Substitutions in a minibinder against a DUF6950 family protein

The target was a DUF6950 family protein from Luteolibacter rhizosphaerae, possibly a single domain of it.

Target sequence: MNRSELLAAYLAEVWGRPYRIGQWDCILFIAEWADRLMAHETDGDRQPDFAGQLRGAYTTEREGIAIFTARTGLNAAIATGLTIHDWQLIPIRSRDIPVPDAQTPCLAPGDIILTDLHHPGIWDGAAIVAQPAKSSGLLRLHPRHALLSLRAPHQ

Starting minibinder sequence: SLEDLGYTPFIQKDPNGNPYAIIVLNGDINPKIYIKIKDGKANIYAAKSLSEEVVQEAIELVREIDPDAEITVTR

All structures and outcomes described here were computed, and none was checked by experiment.

The first variant changed the binder's Leu25 to Asn and was a far poorer predicted binder than the starting design. Leu25, on the second strand, had rested against the target's Ile78 and Pro91. With Asn there, the binder could not be placed reliably on the target. A polar amide was probably a poor fit for these nonpolar surroundings.

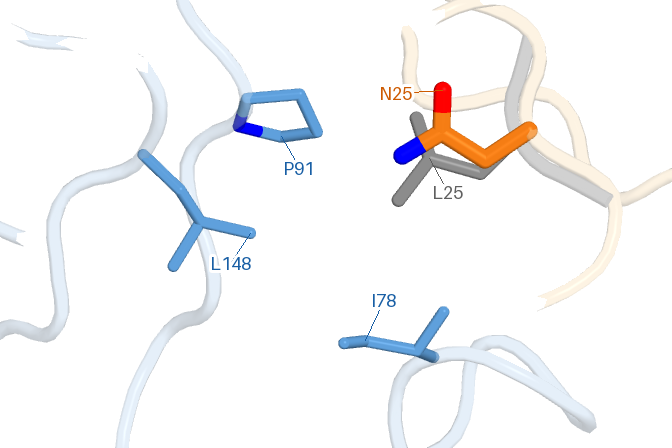
Leu25 to Asn laid onto the earlier pose near the target's Ile78, Pro91 and Leu148, with the old side chain gray, the new one orange and target residues blue. These views use one predicted model apiece and draw its polar contacts as dashes; the text counts only contacts that most of the models share.

Changing Gln12 to Ile, on the binder's first strand, left predicted affinity about the same. Gln12 had formed a hydrogen bond to the backbone of the target's Pro91, whereas Ile only grazed the target's Leu89. The binder moved, bringing its Phe10 against the target's Leu74 and its Ile29 against the target's Thr115, which may have offset the lost bond. The substitution was not kept.

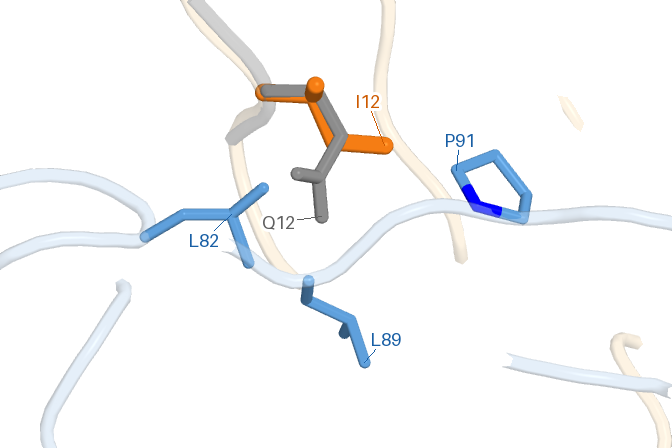
Gln12 to Ile near the target's Leu82, Leu89 and Pro91, with the old binder laid onto the new pose.

Gln12 to Phe was strongly disfavored by the calculation. In place of a complex with a hydrogen bond to the target's Pro91 backbone, no dependable arrangement emerged. Since Ile had been tolerated without that bond, the bulk of the rigid ring was the likelier problem.

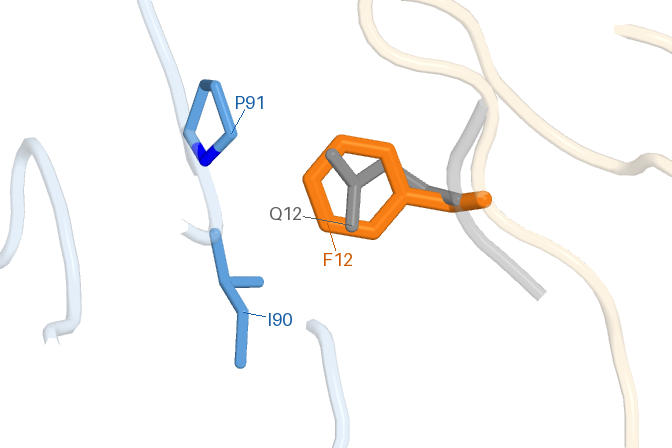
Gln12 to Phe laid onto the earlier pose beside the target's Ile90 and Pro91.

With Ile29 to Val, in a binder loop, predicted affinity was higher. Ile29 had touched the target's Ile78, Leu114 and Leu148, and Val, one carbon smaller, retained only Leu114. The binder settled differently, however, with its Phe10 reaching the target's helical Ala79 and Thr80 and its Leu25 reaching the target's Leu148. The smaller side chain may have allowed a better overall seating. This variant became the best design so far.

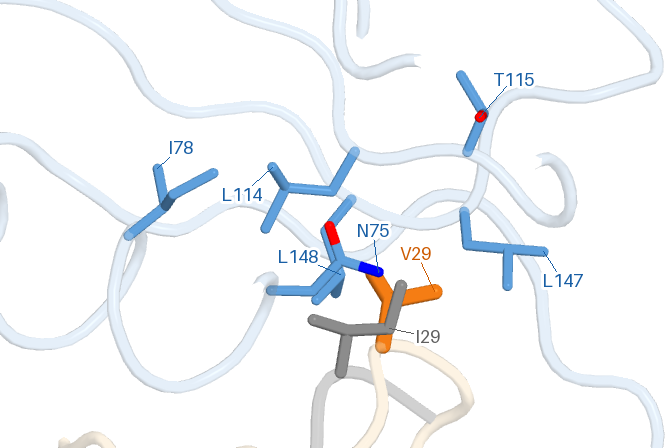
Ile29 to Val among target residues including Ile78, Leu114 and Leu148.

Asn30 to Asp, in the same loop, was predicted to be very harmful. Asn30 had hydrogen-bonded to the target's Ser94, Asp96 and Arg95 backbone. Asp made a salt bridge with Arg95 but put a negative charge close to Asp96, and the newly gained contacts of the binder's Phe10 and Leu25 disappeared. An amide can both donate and accept hydrogen bonds, while a carboxylate only accepts, which probably made Asn the better match for this target loop.

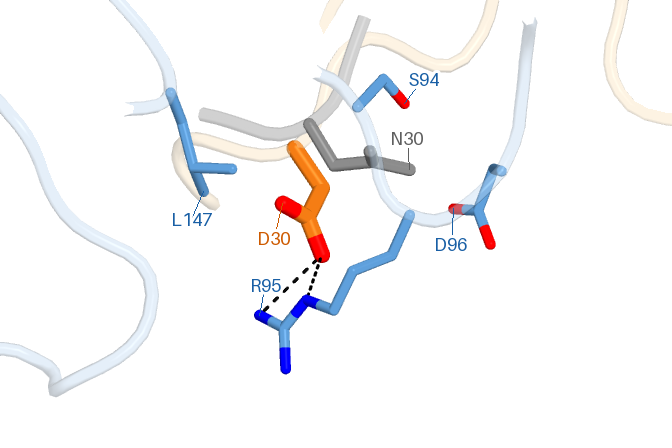
Asn30 to Asp beside the target's Ser94, Arg95, Asp96 and Leu147.

Combining Leu25 to Val with Asp28 to Gly gave a better predicted binder. The binder's Leu25 had lain against the target's Leu148, and its loop residue Asp28 had brushed the target's Asn75 and Arg95. Neither replacement made a lasting contact with the target, so the contacts did not explain the gain, and this variant alone could not separate the two effects. Both substitutions were carried forward in the best design so far.

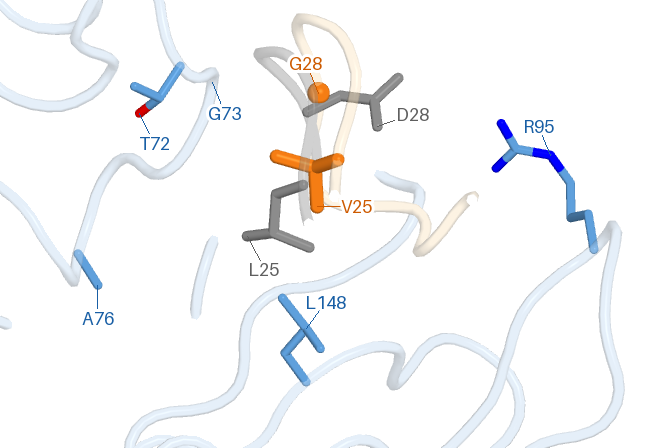
Asp28 to Gly and Leu25 to Val, with target residues including Gly73, Arg95 and Leu148.

Predicted affinity was much lower when Gly27 to Arg was paired with Tyr34 to His. The binder's loop residue Gly27 had only skimmed the target's Gly73, and Arg found no regular partner. On the binder's third strand, Tyr34 had covered the target's Pro91 and Pro100, whereas His met Val99 instead. The binder's Tyr20 and Asn30 also lost hydrogen bonds to the target's Gln88 and Ser94, respectively. Aromatic rings stack well on proline, so losing that packing may have mattered, although either substitution could have been responsible.

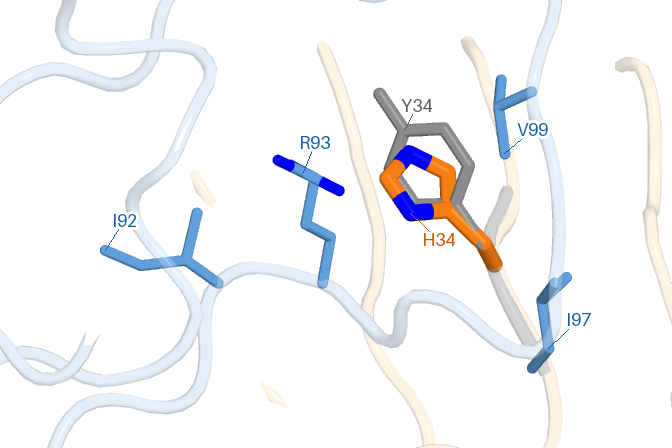
Tyr34 to His near the target's Ile92, Arg93, Ile97 and Val99, with the old binder laid onto the new pose.

The calculation disfavored Ala46 to Met, on the binder's fourth strand. Both side chains made only marginal contact with the target's Ile97, and the neighboring binder residue Tyr45 lost its packing against the target's Pro98. The longer side chain seemed to disturb its neighbor without adding anything itself.

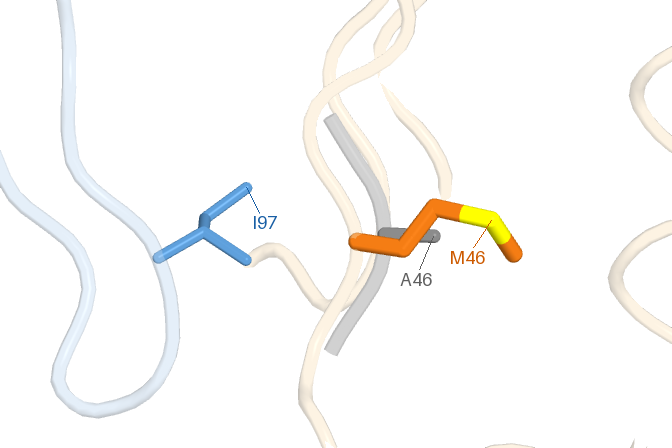
Ala46 to Met beside the target's Ile97.

A variant carrying Lys32 to Arg and Tyr34 to Phe, both on the third strand, was a poorer predicted binder. Arg preserved the salt bridge from Lys32 to the target's Asp96 and also leaned against that residue. Phe covered the target's Pro91 and Pro100 as Tyr had. The contacts therefore offered no clear reason for the decline, and neither substitution could be singled out.

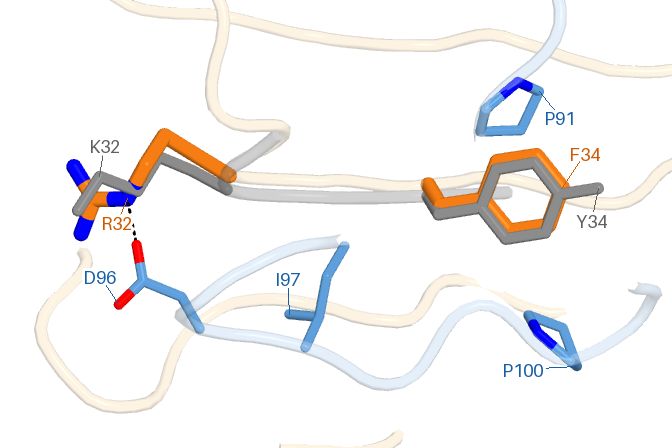
Tyr34 to Phe and Lys32 to Arg, with the target's Pro91, Asp96, Ile97 and Pro100.

Ile23 to Met, on the second strand, lowered predicted affinity sharply. Ile23 had sat against the target's Leu89 and Pro91, while Met reached Leu148 instead. Despite some new packing elsewhere, the binder's Tyr20 lost its hydrogen bond to the target's Gln88, and its Tyr45 left the target's Pro98. Ile branches next to the backbone and suits strands well, so it may have held this region in a shape that flexible Met could not.

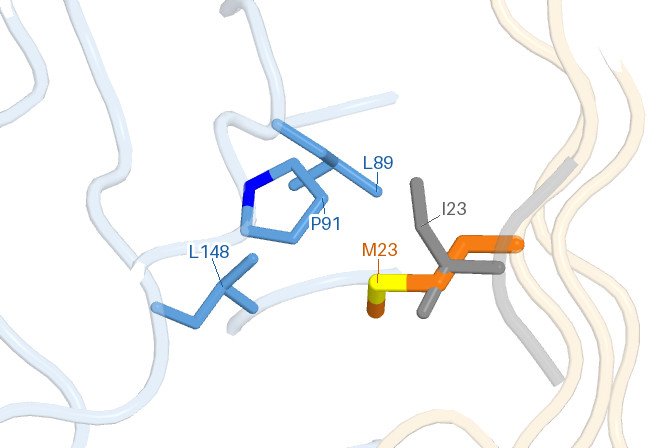
Ile23 to Met near the target's Leu89, Pro91 and Leu148.

Together, Gln12 to Ala and Ile23 to Leu were predicted to be very harmful. In the best design so far, Gln12 touched the target's Leu89 and hydrogen-bonded to its backbone, and Ala kept only the packing. Leu at binder position 23 stayed on the target's Leu89 but traded Pro91 for Leu148. The binder's Tyr20 exchanged its bond to the target's Gln88 for one to the Leu89 backbone. The resemblance to the Met variant suggested a preference for Ile at position 23, though Ala12 could also have contributed.

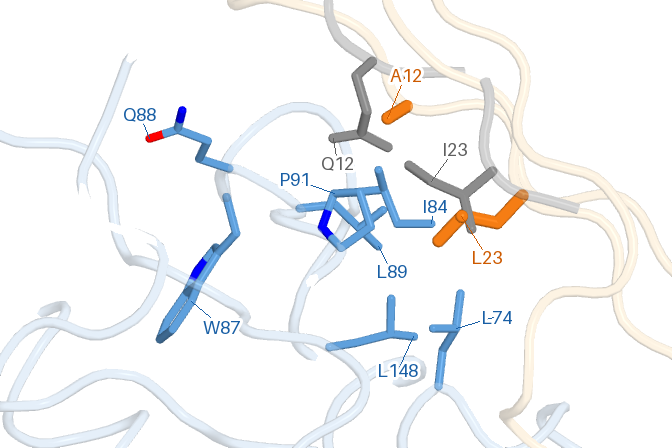
Ile23 to Leu and Gln12 to Ala, with target residues including Gln88, Leu89, Pro91 and Leu148.

Phe10 to Gln, on the first strand, produced a much poorer predicted binder. The ring had lain against the target's Leu89, whereas Gln made only glancing contact with Pro91. The binder shifted, its Gln12 moving from the target's Leu89 to the Pro91 backbone and its Tyr20 releasing the target's Gln88. New packing by the binder's Val29 did not compensate. A large hydrophobic side chain probably helped anchor this strand.

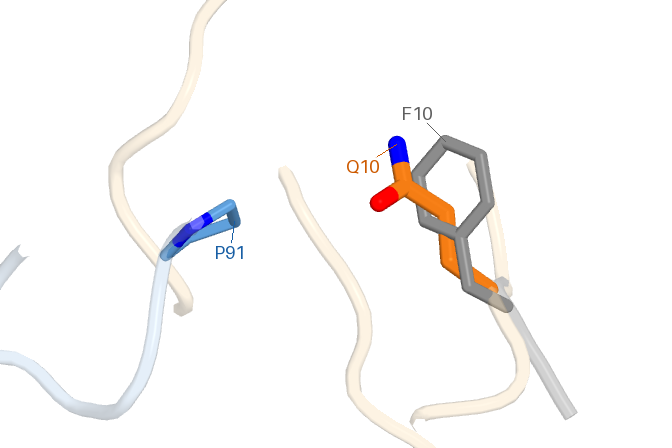
Phe10 to Gln near the target's Pro91, with the old binder laid onto the new pose.

Predicted affinity was lower for Ala47 to Ser. Both versions of this binder loop residue rested against the target's Asp96, and the binder's Lys32 gained some packing there too. The added hydroxyl formed no hydrogen bond to the target, but the contacts otherwise left the decline unexplained.

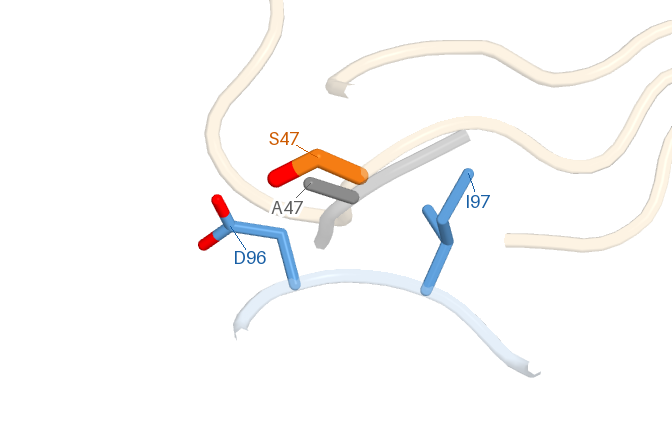
Ala47 to Ser beside the target's Asp96 and Ile97.

The calculation strongly disfavored Lys32 to Gly. Removing this binder side chain eliminated the salt bridge to the target's Asp96, and the predicted complex became unreliable. Gly also tends to destabilize strands, so both the missing charge and a looser backbone may have played a part.

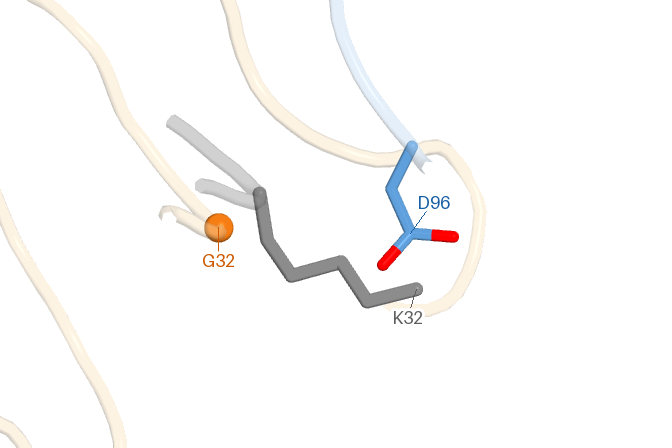
Lys32 to Gly next to the target's Asp96.

Changing Val25 to Leu, which restored the binder's starting residue, was predicted to be helpful. Neither side chain touched the target consistently, so the effect was probably indirect. The binder's Lys13 gained a backbone hydrogen bond to the target's Gln88, its Pro15 met the target's Gln103, and its Tyr20 bonded to the target's Leu89 backbone, although its Ile23 left the target's Pro91. This variant became the best design so far. It differed from the earlier Ile29 to Val design only by Asp28 to Gly, which pointed to Gly28 as the useful half of that pair of substitutions, perhaps because it let the loop bend more easily.

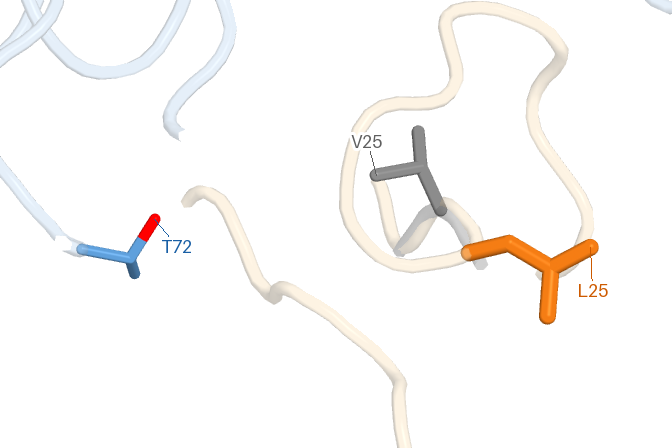
Val25 to Leu, shown with the target's Thr72.

Gly27 to Asp combined with Asn30 to Tyr gave far lower predicted affinity. The binder's Asp27 gained a hydrogen bond to the target's Thr72, where Gly had no regular contact. Tyr30 lay against the target's Arg95, Asp116 and Leu147 but made none of the hydrogen bonds Asn30 had formed with the Ser94 to Asp96 stretch. Their loss was a plausible cause, as in the Asp30 variant, but the two substitutions were not tested separately.

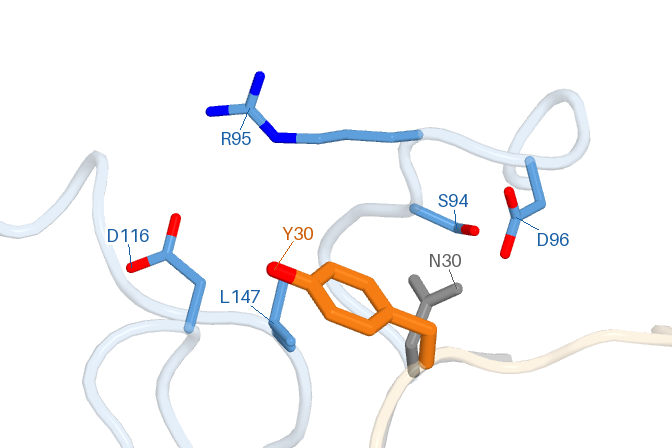
Asn30 to Tyr among the target's Ser94, Arg95, Asp96, Asp116 and Leu147.

The pairing of Gly27 to Gln with Asn30 to Leu was also a far poorer predicted binder. No trustworthy placement on the target was found, so new contacts could not be assessed. Leu resembles Asn in size, but its side chain cannot hydrogen-bond to the target's Ser94, Arg95 or Asp96. Losing the flexibility of the binder's Gly27 could have added to the harm.

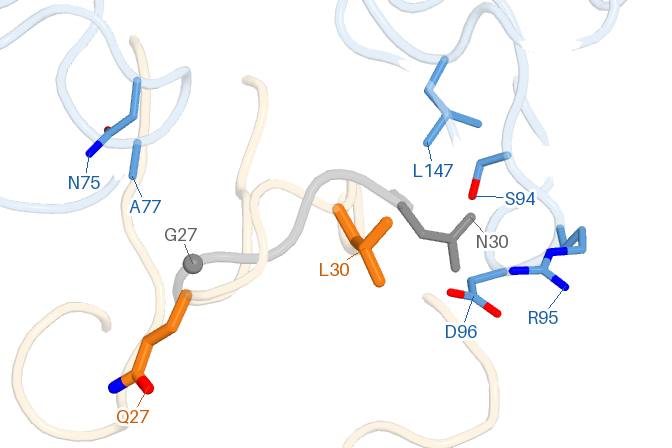
Asn30 to Leu and Gly27 to Gln, with target residues including Asn75, Ser94, Arg95 and Asp96.

Tyr20 to Phe, on the binder's second strand, was predicted to be very harmful. Tyr20 had hydrogen-bonded to the target's Gln88 and Leu89 backbone, while Phe scarcely reached Gln88. The binder's Lys13, Pro15 and Ile22 also lost contacts with the target's Gln88, Gln103 and Leu89, respectively. Since only a hydroxyl was removed, that group probably helped hold this whole edge of the interface in place.

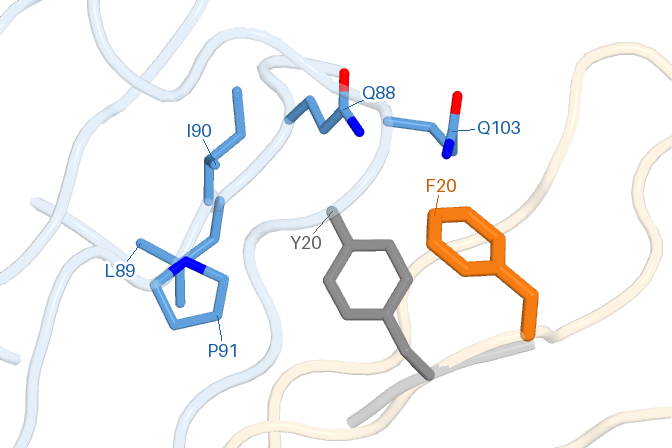
Tyr20 to Phe near the target's Gln88, Leu89, Ile90, Pro91 and Gln103.

The best design overall was the one in which Leu25 was restored. It differed from the start only by Asp28 to Gly and Ile29 to Val, yet it was a far better predicted binder, with a confidently modelled interface.

Final sequence: SLEDLGYTPFIQKDPNGNPYAIIVLNGGVNPKIYIKIKDGKANIYAAKSLSEEVVQEAIELVREIDPDAEITVTR

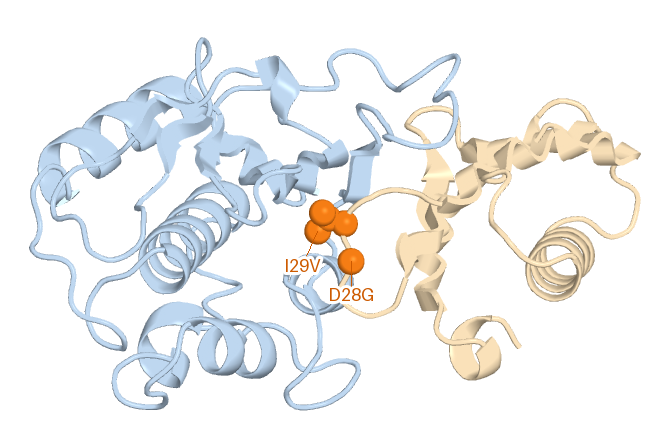
The whole final complex, with the target pale blue, the binder pale orange and the side chains that differ from the start as orange spheres.

On the target's strand around Gln88 and Leu89, the predictions favored hydrophobic cover edged with hydrogen bonds. The binder's Phe10 lay against the target's Ala79, Thr83 and Leu89, and its Ile22 against the target's Leu89, Pro91 and Leu148. The binder's Tyr20 needed its hydroxyl, and Gln12 and the Lys13 backbone supplied further bonds. Binder position 12 tolerated Ile but not Phe.

Along the target's loop from Ser94 to Asp101, the predictions favored the neutral amide of the binder's Asn30 and the positive charge of its Lys32, facing the target's Asp96. The binder's Tyr34 and Tyr45 provided aromatic cover for the nearby prolines, and its Pro31 and Lys36 added hydrogen bonds to the target's Ser94 and Asp101.

Elsewhere in the binder, the predictions favored Ile23, Leu25, a compact Gly28 and Val29 near the target's Leu114, and Ala at positions 46 and 47. They argued against polar replacements at binder positions 10 and 25, an acid at position 30 and Gly at position 32. Replacing the binder's Gly27 was disfavored each time, though it was only tried alongside other substitutions.